A lone tryptophan sits among the leucines, tyrosines and histidines of a mostly helical site on the target, a DUF6664 domain-containing protein from Clostridia.

Target sequence: MKSLFSENDIVLPEWLGNLLEKVDRDTVQELLAEHEEYQTFCAKRKELMNQYPVIETLLEDIGEVRISEQEHQAVLEYFQVRDKIENKERLYHYLYGHIHCYEYMKKIGVIKHENQ

Starting minibinder, 83 residues: SRTEDLVRRLLAFFARAHGFSPSELRAMEERAKDPLVRVIEKIERGESLSDEDEDTLAALKPMAQSMLAFGSRPFRRSFRGGR

A model of the two together, with the target as the first chain:
Amino acid sequence: MKSLFSENDIVLPEWLGNLLEKVDRDTVQELLAEHEEYQTFCAKRKELMNQYPVIETLLEDIGEVRISEQEHQAVLEYFQVRDKIENKERLYHYLYGHIHCYEYMKKIGVIKHENQ
Amino acid sequence: SRTEDLVRRLLAFFARAHGFSPSELRAMEERAKDPLVRVIEKIERGESLSDEDEDTLAALKPMAQSMLAFGSRPFRRSFRGGR
């Protein structure tokens, strides 16, 4: 979203960063509490990371890494699971962003209660 | 001011993300901009927030959710504690 933040304004205000972190954490907690499929994906991600330490090495370490065919398949599965987790989180924000936006705008009188 | 400009940008982004008309954006600015600017300036000064200020801040949650839904991937990742 380049038009929201100019390229000359490269640092977000601290309050906005803190808000984004809080909203993200709250979403994770709600998904963990309410959604079994999300719990399953998070558990699978953790299982893959524990079983295949090479995944962390490839993501974070510098240097040459040799991997087996089995480890390569595990890395691919890790990314697939991570994408599923991120899709759930994005879908949550998309849906509830709309719901909460609409509710707030009705509260402050920008839009009408047309179903009256 | 820099805060007012940020709030205008947040409201414009919010309106575009949710398909509000130009007249709806103007109404949002008319009703929400000054209260949001005042509350954000209180936060930046470290002042205590009233119950009314907290209500005003509640508007920022759906804005933040919309940023997380439509924002860049690196930005969201930096708020997950090292992943």

However plausible, the structures and binding effects described here are computed, not measured. Each trial swaps binder residues in the baseline, the best design so far.

## Trial 1: L6A

L6A shortens a helix 1 leucine resting against target P13 and W15. Predicted affinity shows a large decline from the baseline. No reliable pose emerges, suggesting that alanine is too small to cover this nonpolar patch.

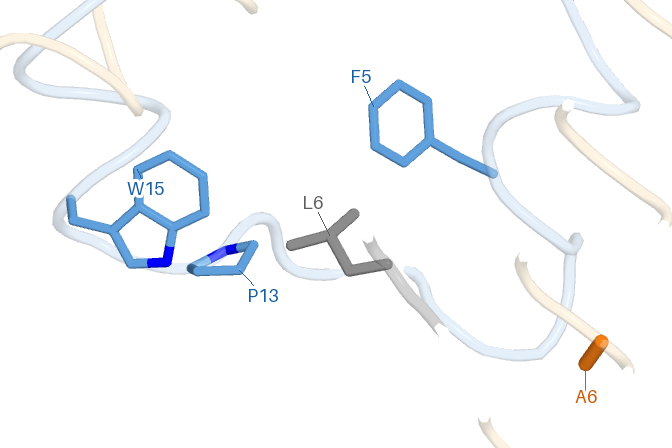
L6A overlaid on the earlier pose, with the old side chain gray, the new orange, and target F5, P13 and W15 blue. Dashes in these pictures mark polar contacts in a single prediction; the discussion ignores those that don't recur across predictions.

## Trial 2: R77V

R77V replaces a helix 4 arginine with no persistent target contact. The variant's computed affinity, set against the baseline, comes out far behind. Its placement is uncertain, and direct contacts do not explain the loss.

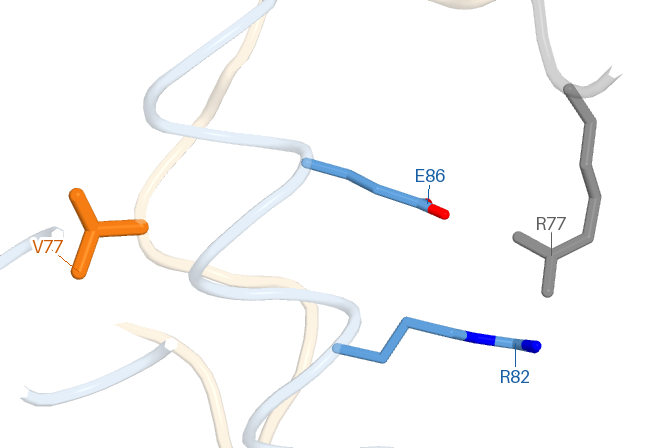
R77V overlaid on the earlier pose, near target R82 and E86.

## Trial 3: F75L

F75L removes a helix 4 ring that has no stable hold on the target. As modeled, it appears to leave binding about unchanged. Leucine finds no partner either, which may explain the tolerance, and F75 stays.

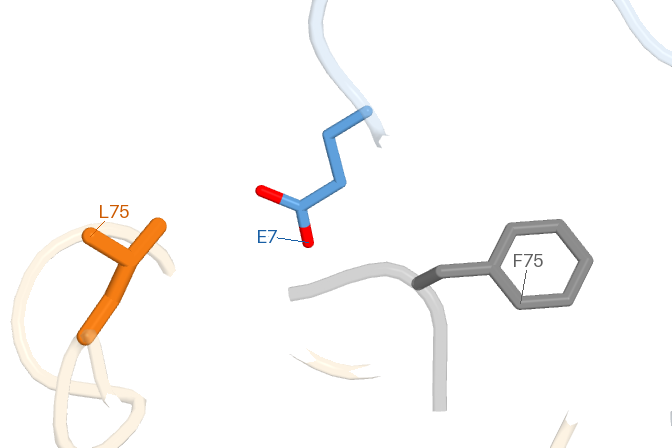
F75L near target E7, with the old binder overlaid on the new pose.

## Trial 4: H18T

H18T alters a helix 1 histidine that touches target G97, H98 and C101 and hydrogen-bonds to H98. In predicted binding, the variant is far inferior to the baseline. It has no convincing pose; threonine probably cannot reach the same partners.

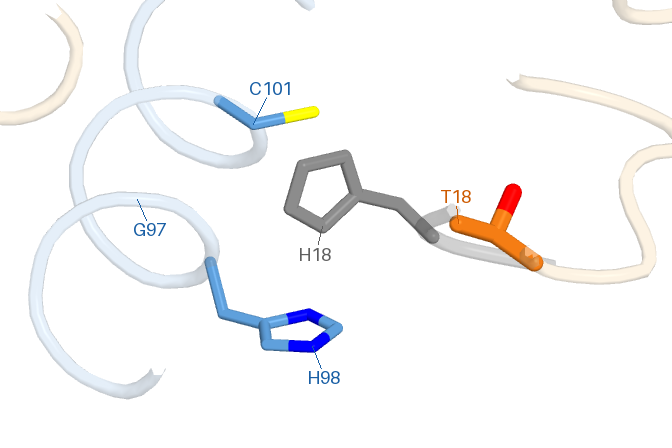
H18T overlaid on the earlier pose, beside target G97, H98 and C101.

## Trial 5: D55N and F70Y

In helix 3, D55N neutralizes the salt-bridge partner of target K107, while F70Y adds a hydroxyl to a ring against target Y94. Predicted affinity declines from the baseline. Y70 keeps its packing and hydrogen-bonds to target H98, but N55 loses contact. The lost bridge may outweigh the new bond, though neither swap is tested alone.

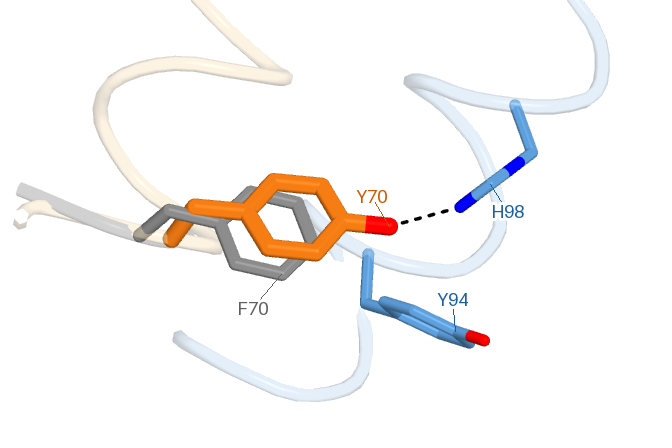
F70Y with target Y94 and H98.

## Trial 6: L60R

L60R puts a charge where a helix 3 leucine meets target L19. The variant's expected affinity comes out far behind the baseline. No dependable pose is found, plausibly because arginine is costly to bury against a hydrophobic surface.

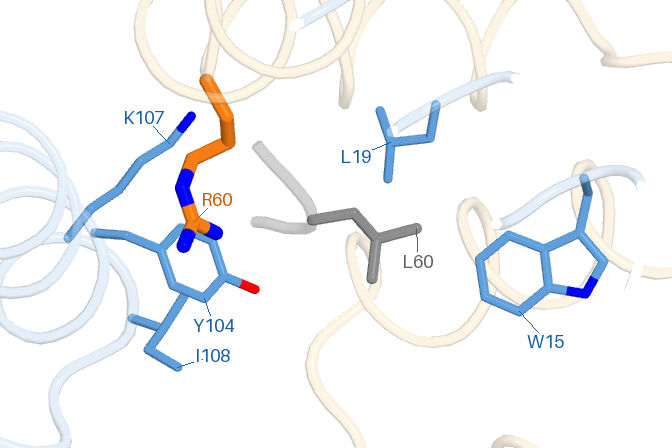
L60R overlaid on the earlier pose, among target W15, L19, Y104, K107 and I108.

## Trial 7: T56V and Q65I

Both swaps fall in helix 3. T56 has no lasting contact, whereas Q65 lies against target H93, Y96 and G97 and hydrogen-bonds to target H100. The modeled pair appears to impair binding severely, leaving the pose unresolved. Lost polar bonding could be responsible, but the two effects cannot be separated.

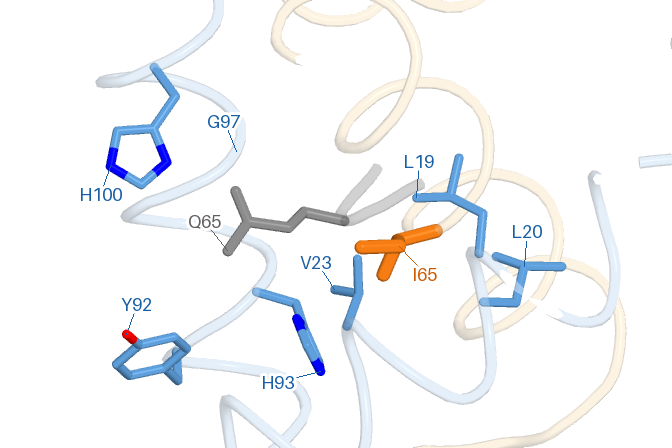
Q65I overlaid on the earlier pose, with target residues including H93, G97 and H100.

## Trial 8: A27R

A27R enlarges a helix 2 alanine that sits against target V110. The swap is predicted to make the binder far inferior to the baseline. The complex loses its defined arrangement, suggesting little room here for a long, charged side chain.

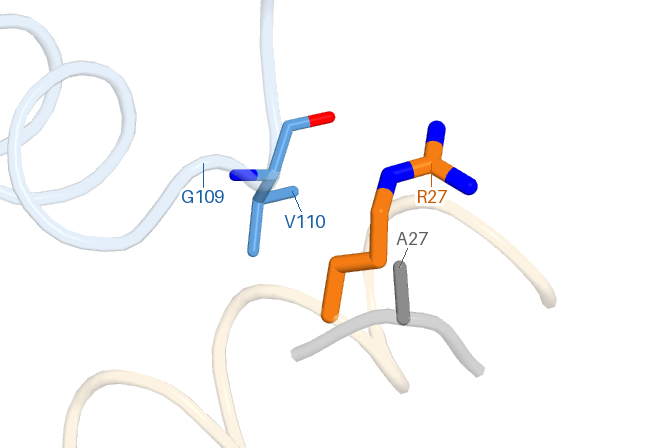
A27R overlaid on the earlier pose, beside target G109 and V110.

## Trial 9: E44L

E44L replaces a helix 2 glutamate lying against target W15. Computed affinity declines steeply from the baseline, and no trustworthy pose remains. Although leucine often suits aromatic neighbors, it cannot accept a hydrogen bond from the indole NH, so polarity may matter here.

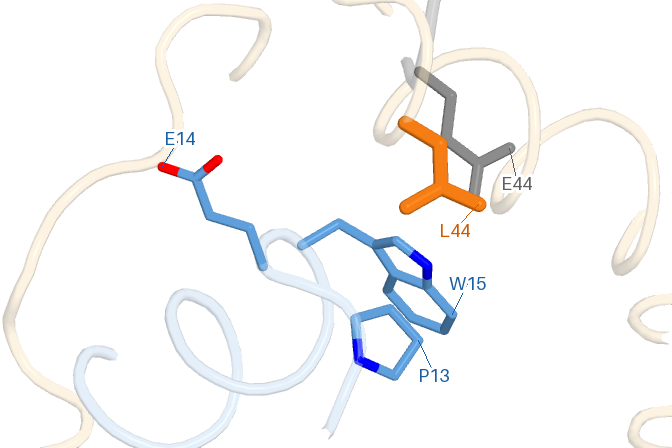
E44L overlaid on the earlier pose, near target P13, E14 and W15.

## Trial 10: R73Q and R80V

These swaps remove arginines in helix 4 and the following loop, salt-bridged to target E86 and E89 respectively. Set against the baseline, predicted affinity comes out behind. Q73 only grazes target R90, and V80 has no regular partner. Lost charge pairing is the likely cause, with each swap's share unknown.

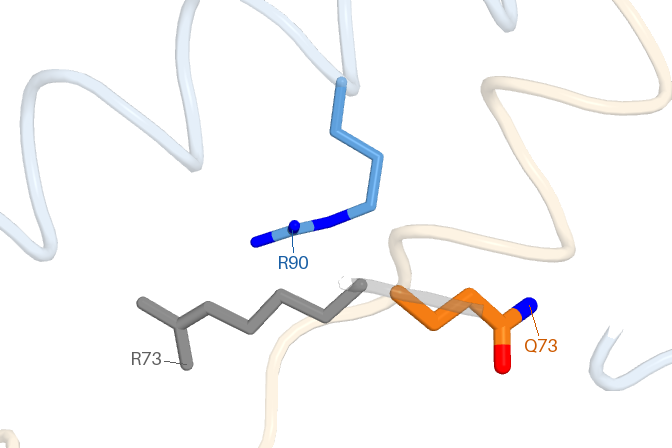
R73Q near target R90, with the old binder overlaid on the new pose.

## Trial 11: A17V

A17V enlarges a helix 1 alanine that just brushes target H98. In the model, binding appears essentially unaffected, and A17 stays. Valine makes no sustained contact. New packing elsewhere on target F5 and V23 may offset losses that include binder D55's salt bridge.

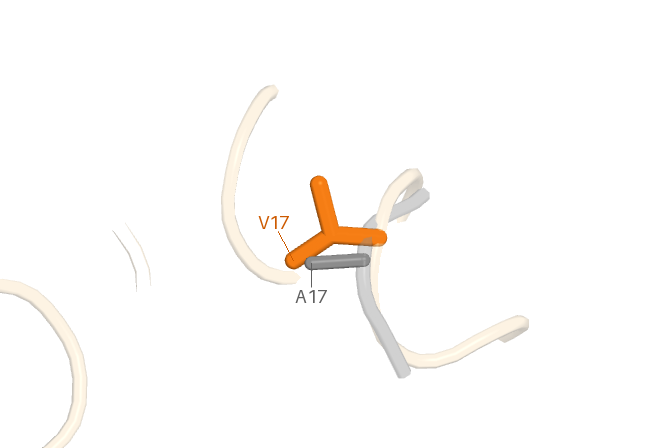
A17V, with no target residue close enough to draw.

## Trial 12: L6I

L6I reshapes the helix 1 side chain against target P13 and W15. In predicted binding, the variant is superior and becomes the baseline. The pose shifts, and I6 keeps both partners while adding target F5, which binder M67 releases. Given alanine's result, hydrophobic bulk and shape both seem to matter.

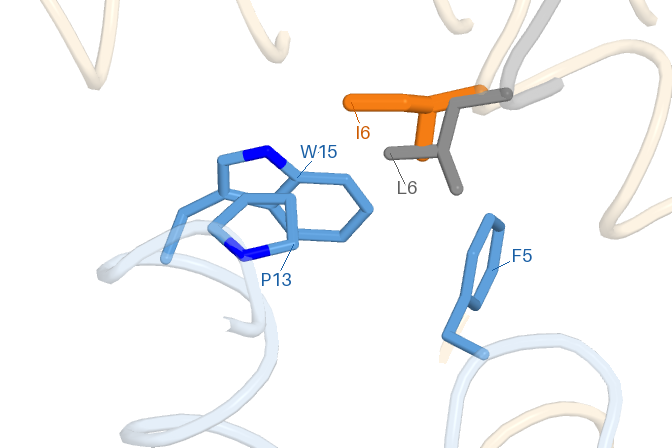
L6I with target F5, P13 and W15.

## Trial 13: E44D

E44D shortens the helix 2 acid resting on target W15. Expected affinity declines from the baseline. D44 scarcely reaches the ring. Together with E44L, this suggests that the position needs glutamate's length as well as its polarity.

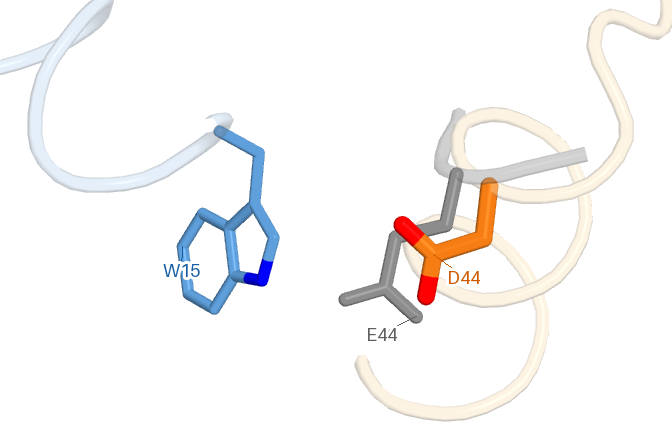
E44D beside target W15.

## Trial 14: P62L

P62L replaces a helix 3 proline touching target H100. The variant's computed affinity comes out far behind the baseline. Leucine keeps that contact, but the pose shifts: binder Q65 loses its hydrogen bond to target H100, and binder A64 leaves target V23. Leucine's shape may push the helix out of position.

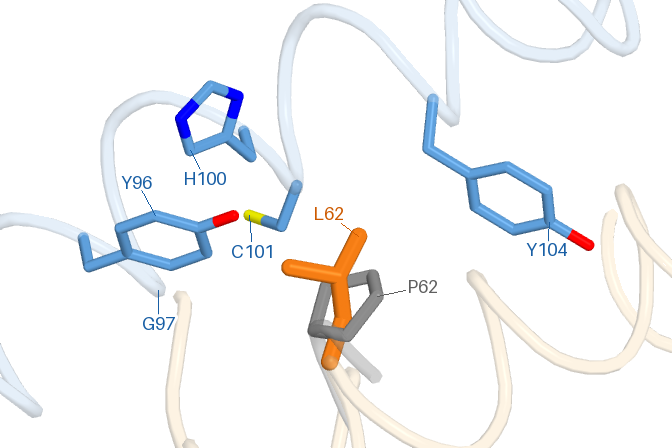
P62L among target Y96, G97, H100, C101 and Y104.

## Trial 15: Q65H

Q65H changes the helix 3 glutamine that now touches target V23, Y96 and G97 and hydrogen-bonds to target H100. As modeled, it appears to enhance binding, and it joins L6I in the baseline. In a shifted pose, H65 contacts target V23, Y92, H93 and Y96 and hydrogen-bonds to H93. A polar ring probably suits this aromatic neighborhood.

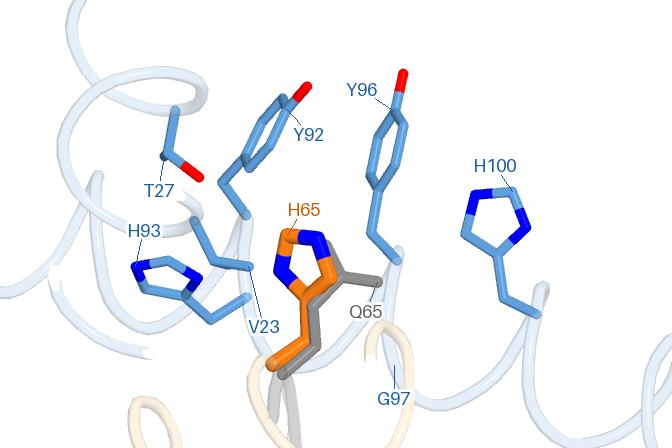
Q65H with target residues including V23, Y92, H93 and Y96.

## Trial 16: I40A

I40A trims a helix 2 isoleucine against target W15. It is predicted to make the binder inferior to the baseline. A40 still touches the tryptophan and binder I43 joins it, but binder I6 loses that contact. The ring is presumably less well enclosed.

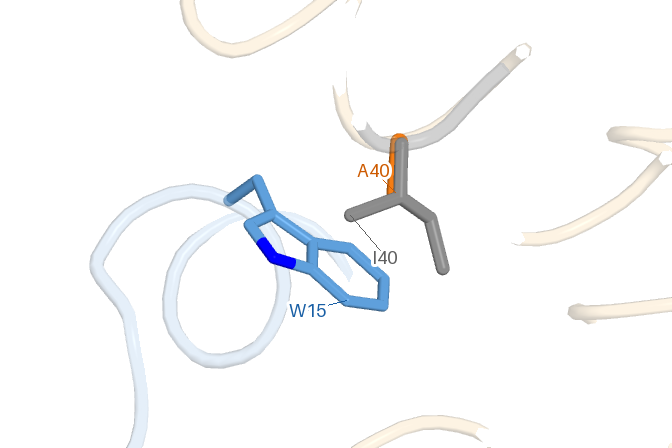
I40A beside target W15.

## Trial 17: G82R

G82R adds a side chain in the terminal loop, where glycine has no consistent partner. Predicted affinity shows no real departure from the baseline, so G82 stays. Arginine reaches target L59, but a contact from a probably flexible tail may add little.

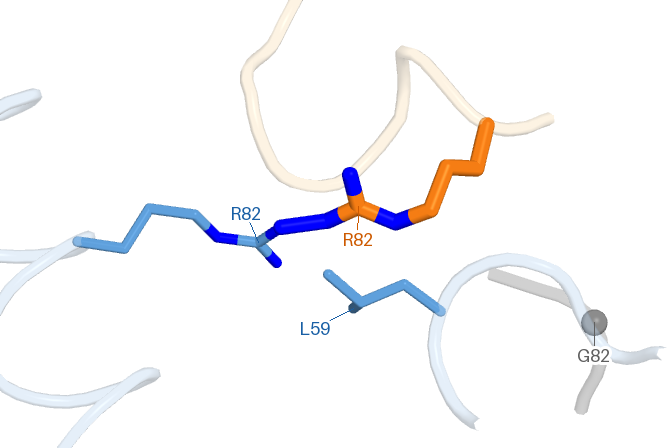
Binder G82R near target L59 and R82, with the old binder overlaid on the new pose.

## Trial 18: P62I and S66Y

In helix 3, P62I replaces the proline against target H100, and S66Y replaces a serine skimming target G97. The variant's predicted affinity comes out ahead, and both swaps are kept. I62 covers target G97, H100 and C101, while Y66 meets target Y94 and G97 and hydrogen-bonds to the target's H98 backbone. They may fill space over the glycine, though neither earns separate credit, and P62L suggests that bulk alone is insufficient.

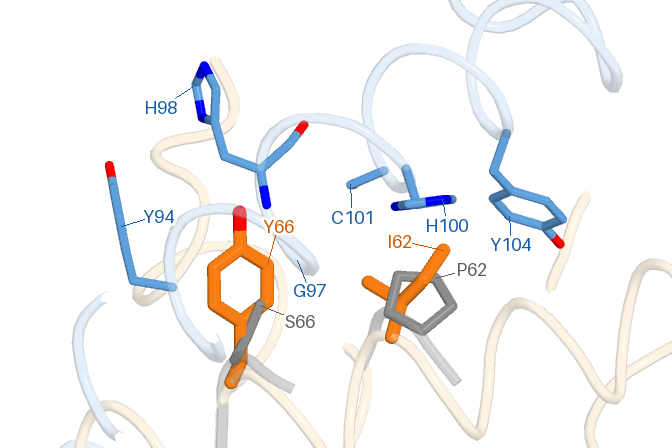
P62I and S66Y with target Y94, G97, H98, H100, C101 and Y104.

## What the predictions favor

The best design carries L6I, P62I, Q65H and S66Y, and its predicted binding is far better than the starting design's.

Final sequence: SRTEDIVRRLLAFFARAHGFSPSELRAMEERAKDPLVRVIEKIERGESLSDEDEDTLAALKIMAHYMLAFGSRPFRRSFRGGR

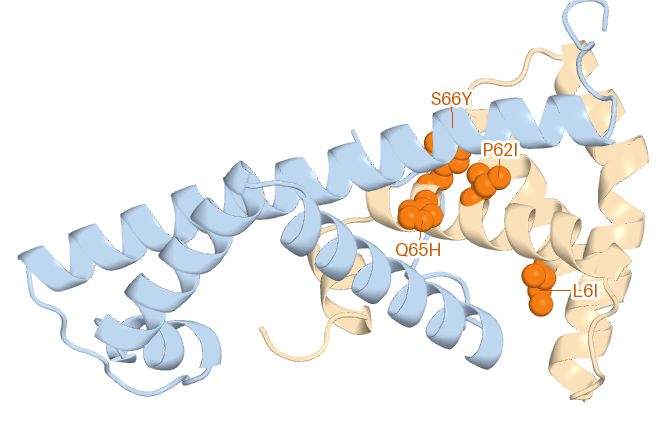
The final complex, with the target pale blue, the binder pale orange and the changed side chains as orange spheres.

Around target W15, the predictions favor a substantial hydrophobic side chain at binder position 40 and glutamate at 44, which hydrogen-bonds to the tryptophan in the final model. Isoleucine is preferred at 6, although its direct contacts do not persist in that model.

Along the target helix from Y92 to C101, they favor binder histidines at 18 and 65, with I62 and Y66 taken together. Binder M67, L68 and F79 also cover target leucines, though no trial probes them. Arginines at 73 and 80 complement the target's acidic residues, and binder R77 is favored for unexplained reasons.

The predictions disfavor arginine at the nonpolar binder positions 27 and 60, leucine at 44 or as a lone swap at 62, and shorter side chains at 6, 18, 40 or 44.